# Tuning a nanobody against bacterial holo-[acyl-carrier-protein] synthase

The nanobody covers a largely helical surface of bacterial holo-[acyl-carrier-protein] synthase, bordered by a strand and loops, where hydrophobic side chains lie among charged ones. Every structure and binding outcome here is computed, and nothing has been measured.

Target sequence: MTDKHQPLKPGNVVAHGLDVVDMADFTRLMNEQADDFLDRYFTRGELTTADEGGNRIERLASRFAIKEAVLKALGTGWGDGIAFTDVEVVSQRTGAPTVVLHRRLVAIADEQGIVRWLVSASHTTMVAMASVIALAS

Starting nanobody: QVQLVESGGGLVQAGGSLRLSCAASGIIDKILAMGWYRQAPGKERELVAGIYSYLSRTYYADSVKGRFTISRDNAKNTVYLQMNSLKPEDTAVYYCAADRDFAFTADYWGQGTQVTVSS

In silico complex, binder last:
């Protein structure tokens, strides 16, 4: 759906996911596990976008939270042919995030009738948080 | 390398509880996740619960949600599985596993500990 003016309707919400990331834990992970972790869990585009300004750790933590929230909404886990990079967080022209699914997740979302995602994320110095809503047509 | 030693298995009546422990030693600085698998006779091994080393995150198989709790003690490099409201279908050998990523790929295995739940 490319219709930017289509309102939400009763019954087109398929699922919701929420995730919270502790910033102290995430910062420690980033400091101790370095670049091997980054390449496994983020696409090149996500890493490039995170490098384009301040708040790199917070931006990555927010993207990690979005990926987890999407998996919760789909009712799947990681592994078994599903990778963190199969949920790609991209920025819209407004700067707001959205997601693109890849590989097996495309089929899983199609089976549930999901055609669009609403994504919101925010952070403090202590937590990064993401909420996602999966929508049918 | 990494060595994993499980303990805490045994015989328990249905409705009872057990707590499994898995102590990790060796070169453990790159372990990102640990988990418990189980294998009942004639069945394939299945992931039961997992926990990330750096994040307060857990995974549970649907069959154990609400009954089992995984936790870790980083100072002791030990992961625990608290199993409550046990059922005969929980009877299995329980294996500890450790992973060098968050995908629960089970790069290292313990020897296993038997859990038997009688009706």
């Amino acid at each position: 759906m490319t219709d930017k003016h289509q309102p939400l309707k009763p019954g087109n919400v398929v699922a919701h996911g929420l995730d919270v990331v502790d910033m102290a834990d995430f910062t420690r992970l980033m400091n101790e596990q370095a670049d091997d972790f980054l390449d496994r869990y983020f696409t090149r585009g996500e890493l490039t976008t995170a490098d384009e300004g301040g708040n790199r750790i917070e931006r990555l933590a927010s993207r990690f939270a979005i990926k987890e929230a999407v998996l919760k909404a789909l009712g799947t886990g990681w592994g078994d042919g599903i990778a963190f990079t199969d949920v790609e967080v991209v920025s819209q022209r407004t700067g707001a995030p959205t997601v693109v699914l890849h590989r097996r997740l495309v089929a899983i979302a199609d089976e549930q009738g999901i055609v669009r995602w609403l994504v919101s994320a925010s952070h403090t110095t202590m937590v990064a948080m993401a909420s996602v809503i999966a929508l049918a047509s | 390398q990494v060595q994993l030693v499980e303990s805490g298995g045994g015989l328990v009546q249905a409705g009872g509880s057990l707590r499994l422990s898995c102590a990790a030693s060796g070169i453990i600085d790159k372990i990102l996740a640990m988990g418990w698998y189980r294998q009942a006779p004639g069945k394939e091994r299945e992931l039961v619960a997992g926990i990330y080393s750096y994040l307060s995150r857990t995974y549970y198989a649907d069959s154990v949600k609400g009954r089992f709790t995984i936790s870790r003690d980083n100072a002791k490099n030990t992961v625990y599985l608290q199993m409550n409201s046990l059922k005969p279908e929980d009877t299995a050998v329980y294996y500890c596993a450790a992973d060098r990523d968050f995908a629960f790929t089970a790069d290292y295995w313990g020897q296993g500990t038997q859990v038997t739940v009688s009706s």

Numbering runs sequentially along each chain and follows no antibody scheme. In the starting model, the binder's CDR1 loop meets target Gln33, CDR2 stretches from target Asp19 to the helices bearing Asp25 and Glu68, and CDR3 lies against target Phe37, Arg40 and Tyr41.

All mutations are in the binder. Each trial is built on and compared with the reference, the best design so far.

## Trial 1: Ser53Asn and Phe102Tyr

With Ser53Asn in CDR2 and Phe102Tyr in CDR3, computed binding goes down. Ser53 only grazes target Arg28, while Phe102 nestles against target Leu29, Phe37 and Tyr41. An added hydroxyl may suit that hydrophobic patch poorly, but the variant has no reliable pose, and either change could be responsible. The starting design remains the reference.

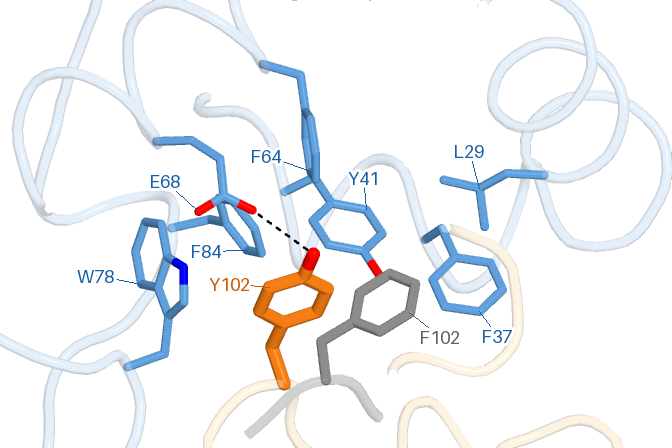
Phe102Tyr near target Leu29, Phe37 and Tyr41, with the old side chain in gray, the new one in orange and target residues in blue. In every panel, a dashed line is a polar contact in that particular model; the discussion ignores those that don't recur across predictions.

## Trial 2: Leu55Ile

Leu55Ile in CDR2 comes out behind in the prediction and is dropped. Leu55 rests against target Asp25 and Phe64. Isoleucine is similarly hydrophobic but branches nearer the backbone, so shape may matter here, though the new placement is too uncertain to check.

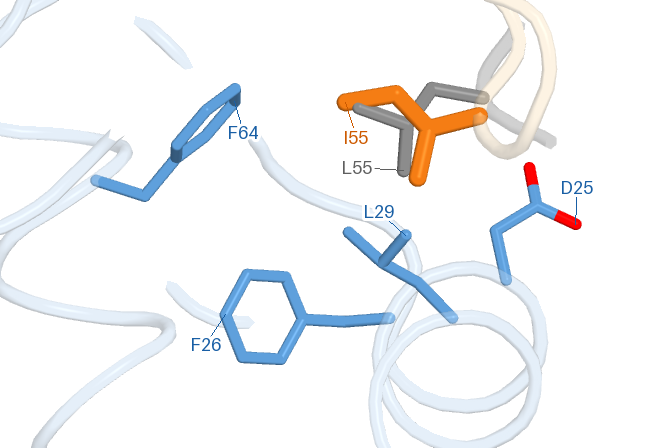
Leu55Ile with target Asp25, Phe26, Leu29 and Phe64.

## Trial 3: Arg57Leu, Asp101Phe and Phe102Arg

Combining Arg57Leu in CDR2 with Asp101Phe and Phe102Arg in CDR3 is computed to be unfavorable. Arg57 forms salt bridges with target Asp19 and Glu68, which leucine cannot do. Asp101, beside target Arg40, loses its charge, while hydrophobic position 102 acquires one. No dependable pose emerges to separate these possible costs, and none of the mutations is kept.

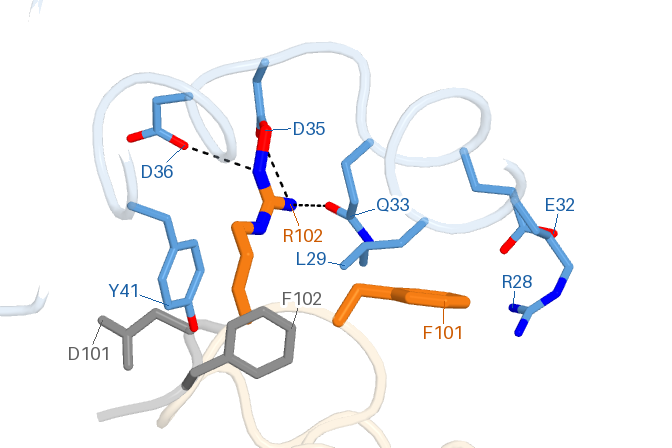
Phe102Arg and Asp101Phe with target residues including Leu29, Asp36 and Tyr41.

## Trial 4: Lys30His and Arg57Phe

The variant with Lys30His in CDR1 and Arg57Phe is expected to be a weaker binder and is set aside. Lys30 merely brushes target Gln33. Removing the positive charge at 57 is the likelier cost, since it faces acidic target residues, but the model cannot place this variant with confidence.

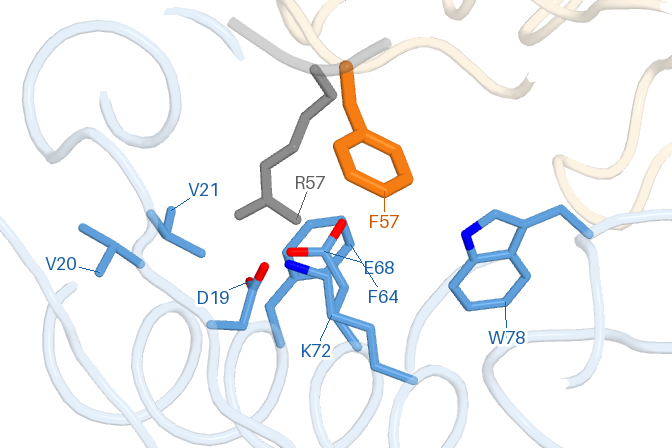
Arg57Phe with target Asp19, Val20, Glu68 and their neighbors.

## Trial 5: Leu32Phe and Arg57Lys

Leu32Phe in CDR1 together with Arg57Lys is predicted to bind more tightly. Where Leu32 touches target Gln33, Phe32 reaches target Asp36, Phe37 and Arg40. Lys57 retains the salt bridge to target Asp19 and the hydrogen bond to the target's Val20 backbone. It still touches target Glu68, without a salt bridge, and sits near the like-charged target Lys72.

The larger ring plausibly adds packing while lysine preserves the charge, though neither is tested alone. Both enter the reference.

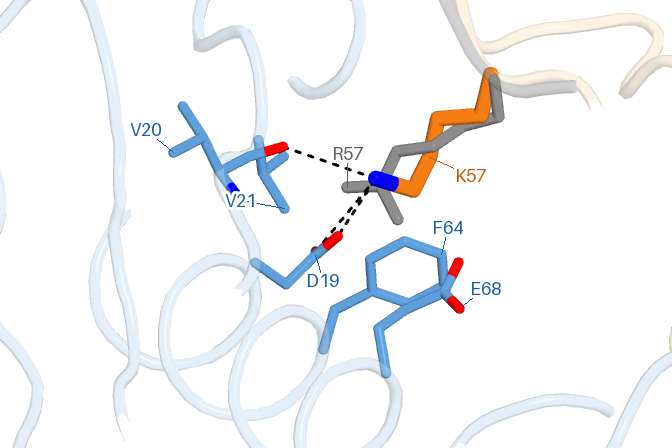
Arg57Lys beside target Asp19, Val20 and Glu68.

## Trial 6: Leu55Phe

Computed binding goes up with Leu55Phe, which joins the reference. In this background, leucine and phenylalanine touch the same target residues: Asp25, Phe26, Leu29 and Phe64. The ring probably fills this partly aromatic pocket more fully. Nearby, binder Tyr54 gains contact with target Arg28 and a hydrogen bond to target Glu32, while binder Ser56 loses its hydrogen bonding to target Asp25.

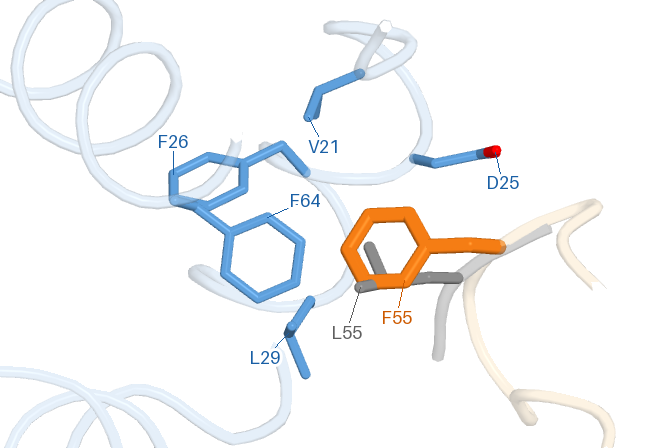
Leu55Phe among target Asp25, Phe26, Leu29 and Phe64.

## Trial 7: Phe55Leu and Phe102Met

Pairing Phe55Leu with Phe102Met comes out behind in the prediction, so the reference stands. Leu55 loses touch with target Phe26 and Leu29. Met102 keeps contact with target Tyr41, adds a backbone hydrogen bond to it, and trades target Phe37 for Phe84. Undoing the previous gain could explain the decline, which leaves methionine's own effect unresolved.

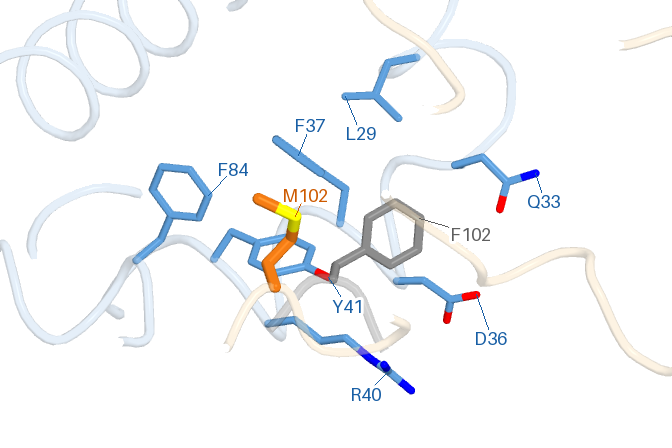
Phe102Met with target residues including Phe37, Tyr41 and Phe84.

## Trial 8: Tyr52Met and Tyr59Phe

Tyr52Met and Tyr59Phe, both in CDR2, give a design predicted to bind more weakly. Each tyrosine hydrogen-bonds to target Glu68 and leans on target Trp78. Met52 only skims Glu68, and Phe59 makes no lasting contact. The hydroxyls may secure the rings by bonding to the carboxylate, and the reference keeps both tyrosines.

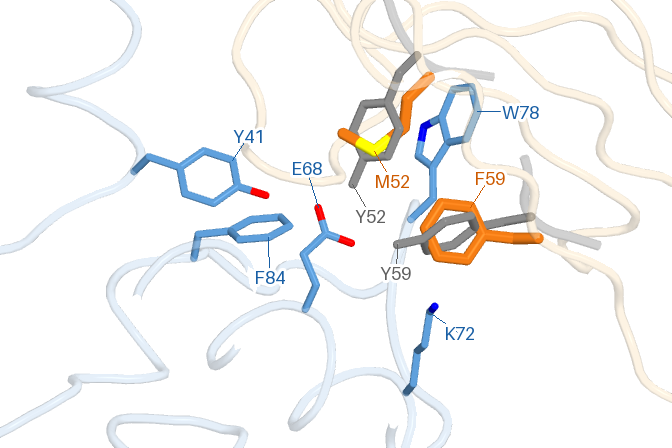
Tyr52Met and Tyr59Phe near target Glu68 and Trp78.

## Trial 9: Phe55Asn and Asp101Trp

With Phe55Asn and Asp101Trp, computed binding falls sharply, and both are discarded. Asparagine offers a small polar group to the hydrophobic pocket that holds Phe55, and tryptophan cannot reproduce the salt bridge from Asp101 to target Arg40. These explanations rest on chemistry, since the variant's pose is unreliable.

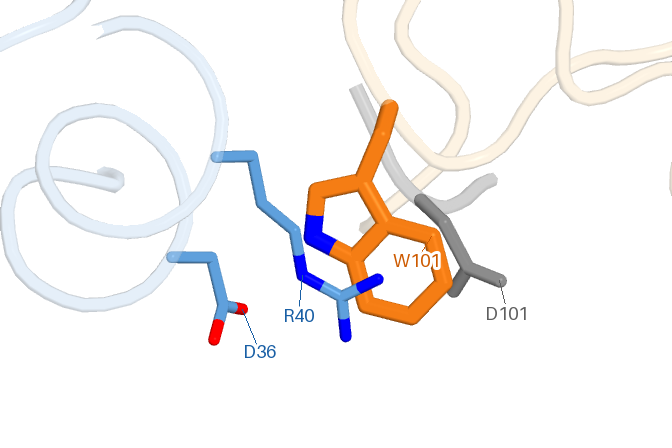
Asp101Trp near target Asp36 and Arg40, with the variant laid onto the earlier design's pose.

## Trial 10: Tyr52Arg, Tyr54Ser and Phe55Leu

Tyr52Arg, Tyr54Ser and Phe55Leu together come out far behind in the prediction. In the reference, Tyr54 spreads over target Arg28, Leu29, Glu32 and Gln33, a span serine cannot cover. The rings that meet target Trp78 and Phe64 go too. Stripping so much aromatic surface from CDR2 may be why no convincing pose is found. The reference is unchanged.

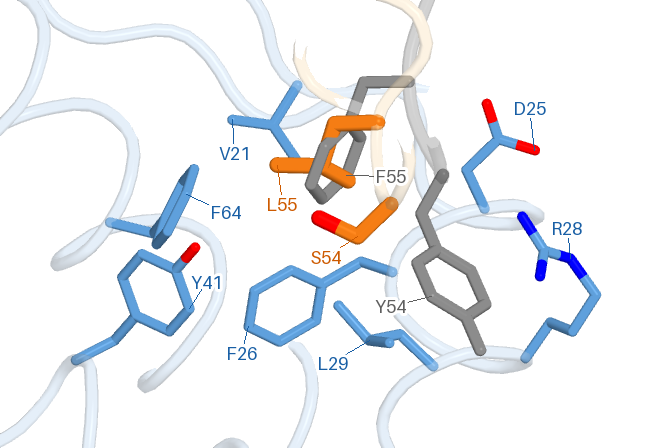
Tyr54Ser and Phe55Leu with target residues including Asp25, Arg28, Leu29 and Phe64.

## Trial 11: Ala106Pro

Ala106Pro in CDR3 leaves computed binding about level and is not adopted. Proline reaches target Trp78, where alanine has no steady partner. However, binder Asp29 loses its backbone hydrogen bond to target Gln33, and binder Asp101 no longer packs against target Arg40. The gain and losses may cancel.

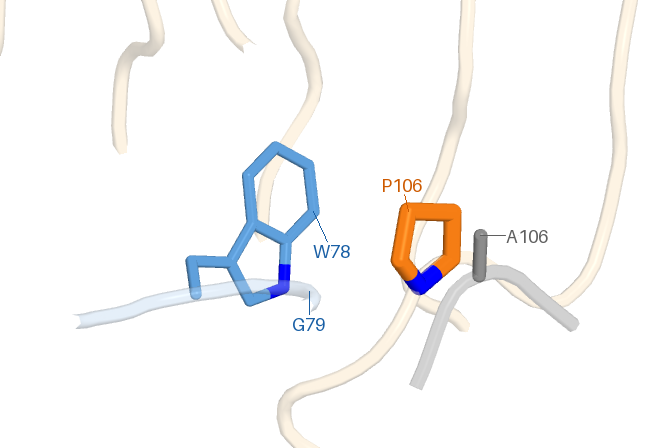
Ala106Pro beside target Trp78 and Gly79.

## Trial 12: Phe55Leu and Asp101Asn

Phe55Leu with Asp101Asn is expected to make a weaker binder, and neither is retained. Leu55 misses target Phe26, and neutral Asn101 keeps only a glancing contact with target Arg40 in place of the salt bridge. Leucine is already the less favored choice at 55, so the cost of losing the charge is uncertain.

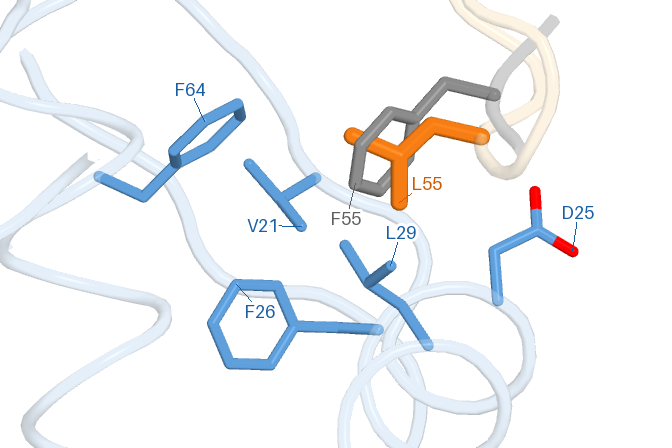
Phe55Leu with target Asp25, Phe26, Leu29 and Phe64.

## Trial 13: Gly50Asp and Tyr59Val

Gly50Asp and Tyr59Val in CDR2 are computed to be strongly unfavorable and go no further. Gly50 lies at the edge of contact with target Trp78, so aspartate may crowd a charge against that ring. Valine lacks the reach and hydroxyl with which Tyr59 engages target Glu68. There is no trustworthy pose to confirm either idea.

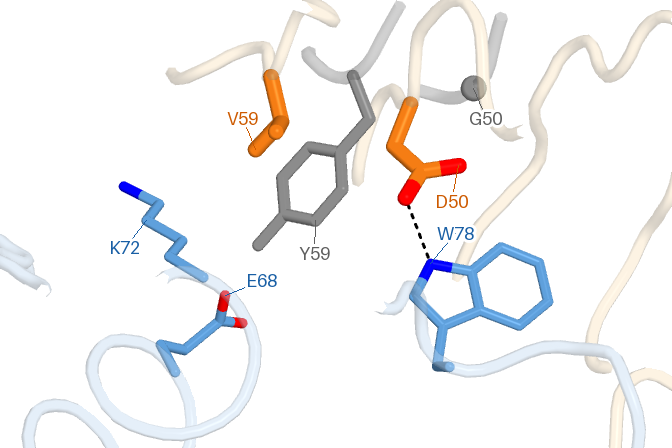
Tyr59Val and Gly50Asp near target Glu68, Lys72 and Trp78.

## Trial 14: Ala33Ile and Phe102Met

With Ala33Ile in CDR1 and Phe102Met, the design is predicted to bind much more tightly and becomes the reference. Isoleucine, like alanine, touches target Trp78 but offers more hydrophobic surface. Met102 keeps target Phe37 and exchanges target Tyr41 for Gln33 and Asp36. Binder Phe104 now meets that Tyr41, binder framework residue Tyr37 reaches target Trp78, and binder Tyr52 shifts from Trp78 to target Phe64.

The interface seems to repack as a whole. Met102 also appears in trial 7, with different contacts and the opposite outcome, so neither mutation can be credited alone.

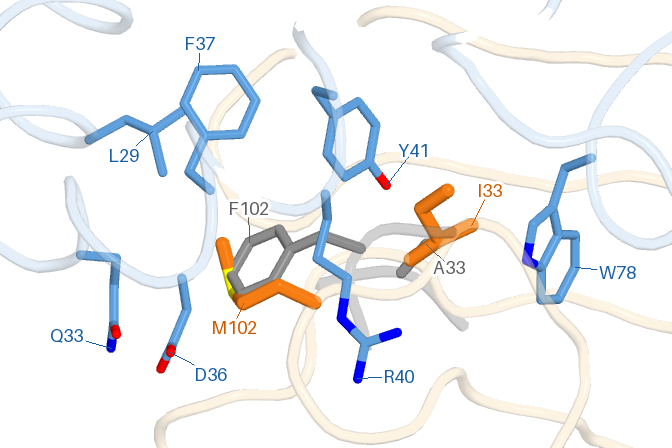
Phe102Met and Ala33Ile with target residues including Gln33, Phe37, Tyr41 and Trp78.

## Trial 15: Asp101Arg and Ala106Pro

Computed binding drops steeply with Asp101Arg and Ala106Pro, and the pair is rejected. Asp101 makes a backbone hydrogen bond to target Arg40, which Arg101 hardly reaches. Ala106 touches target Trp78 in this reference, but Pro106 does not. Because proline alone makes little difference in trial 11, repulsion between the arginines is the stronger suspect, although the background has changed.

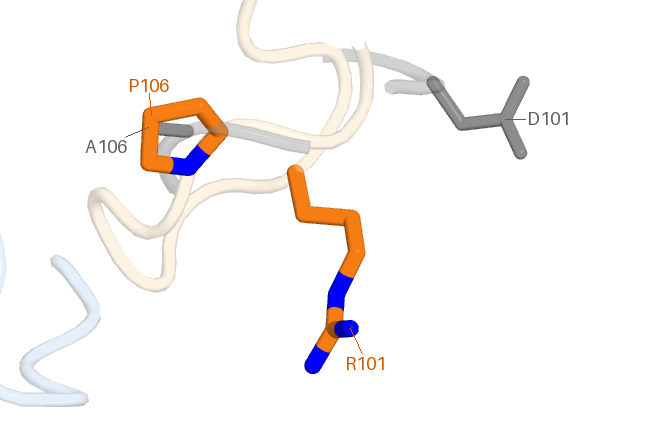
Asp101Arg and Ala106Pro, with the old binder laid onto the new pose and no target residue close enough to be drawn.

## Trial 16: Tyr52Asn and Tyr54His

The design carrying Tyr52Asn and Tyr54His is expected to be a far weaker binder. Tyr52 lies against target Phe64 and hydrogen-bonds to target Glu68, while Tyr54 bonds to target Glu32. The replacements can form hydrogen bonds but may be too short to combine them with packing. Their placement is unresolved, and the tyrosines stay.

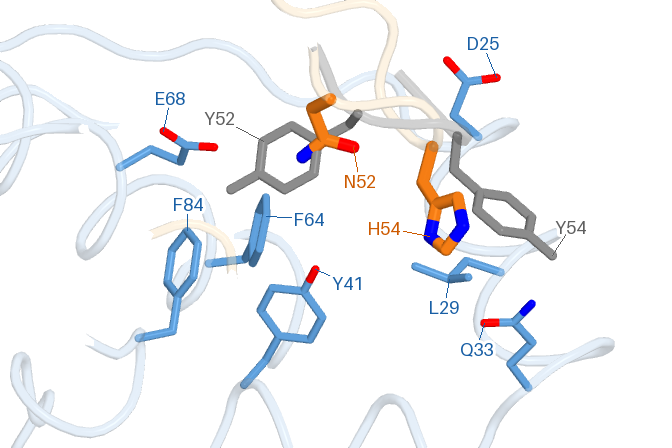
Tyr54His and Tyr52Asn with target residues including Leu29, Gln33, Phe64 and Glu68.

## Trial 17: Tyr54Leu and Phe55Val

Tyr54Leu with Phe55Val lands far behind in the prediction, leaving the reference in place. Leucine cannot hydrogen-bond to target Glu32 as Tyr54 does, and valine probably underfills the pocket by target Phe26 and Phe64. Hydrophobicity alone seems insufficient for this pair of positions, though the model gives no firm pose.

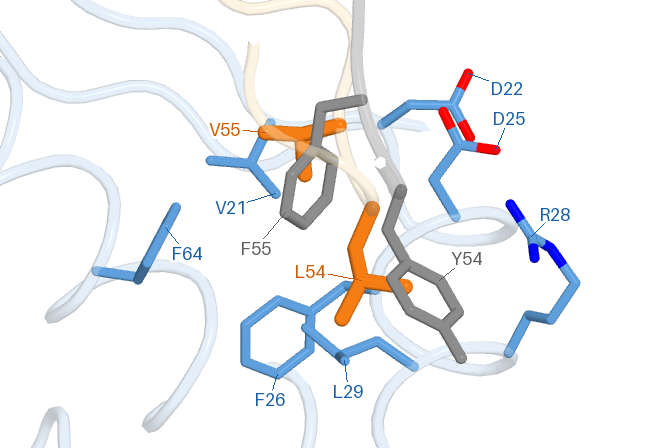
Tyr54Leu and Phe55Val near target Phe26, Arg28, Leu29 and Phe64, with the variant laid onto the earlier design's pose.

## Trial 18: Ile51Val, Arg100Val and Ala106Pro

Ile51Val in CDR2, with Arg100Val and Ala106Pro in CDR3, comes out ahead in the prediction, and all are carried forward. Positions 51 and 100 have no steady target contact before or after, and position 106 touches target Trp78 either way, so their own contacts do not explain the gain.

Elsewhere, binder Asp99 gains packing and a hydrogen bond with target Trp78, as binder Thr105 loses its backbone bond to that residue, and binder Met102 reaches target Arg40. CDR3 may be settling differently.

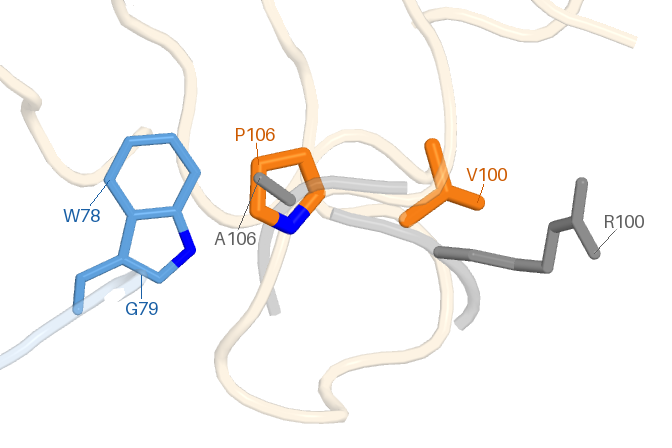
Ala106Pro and Arg100Val with target Trp78 and Gly79.

## The final design

The best design overall carries Leu32Phe, Ala33Ile, Ile51Val, Leu55Phe, Arg57Lys, Arg100Val, Phe102Met and Ala106Pro. It is predicted to bind much more tightly than the start, with a confidently modelled interface.

Final nanobody: QVQLVESGGGLVQAGGSLRLSCAASGIIDKIFIMGWYRQAPGKERELVAGVYSYFSKTYYADSVKGRFTISRDNAKNTVYLQMNSLKPEDTAVYYCAADVDMAFTPDYWGQGTQVTVSS

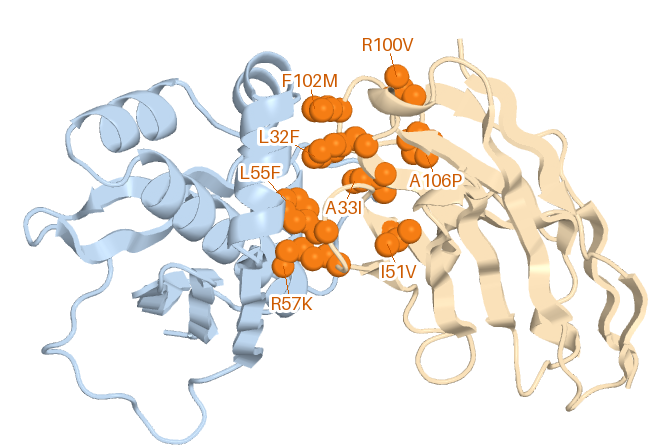
The whole final complex, with the target in pale blue, the binder in pale orange and side chains that differ from the start as orange spheres.

## What this target wants from a binder

The predictions favor an aromatic CDR2. Phenylalanine at binder position 55, in the pocket formed by target Phe26, Leu29 and Phe64, is the one gain isolated by a single mutation. Tyrosines at binder positions 52, 54 and 59 combine packing with hydrogen bonds to target Glu32 or Glu68, and a positive side chain at 57 suits target Asp19.

They also favor a mostly hydrophobic cradle for target Trp78, supplied by binder Ile33, Tyr37, Leu47, Tyr59, Phe104 and Pro106, with a hydrogen bond from binder Asp99. Binder Phe32 and Met102 cover target Phe37, although the computed value of Met102, like that of Pro106, may depend on the accompanying mutations.

The models argue against smaller or β-branched residues at binder position 55, replacing the CDR2 tyrosines, removing the charge at 57, adding charge at 50 or 102, and exchanging Asp101 beside target Arg40, particularly for arginine. Most of these cautions come from combined mutations, so they are less certain than the predicted preference for phenylalanine at 55.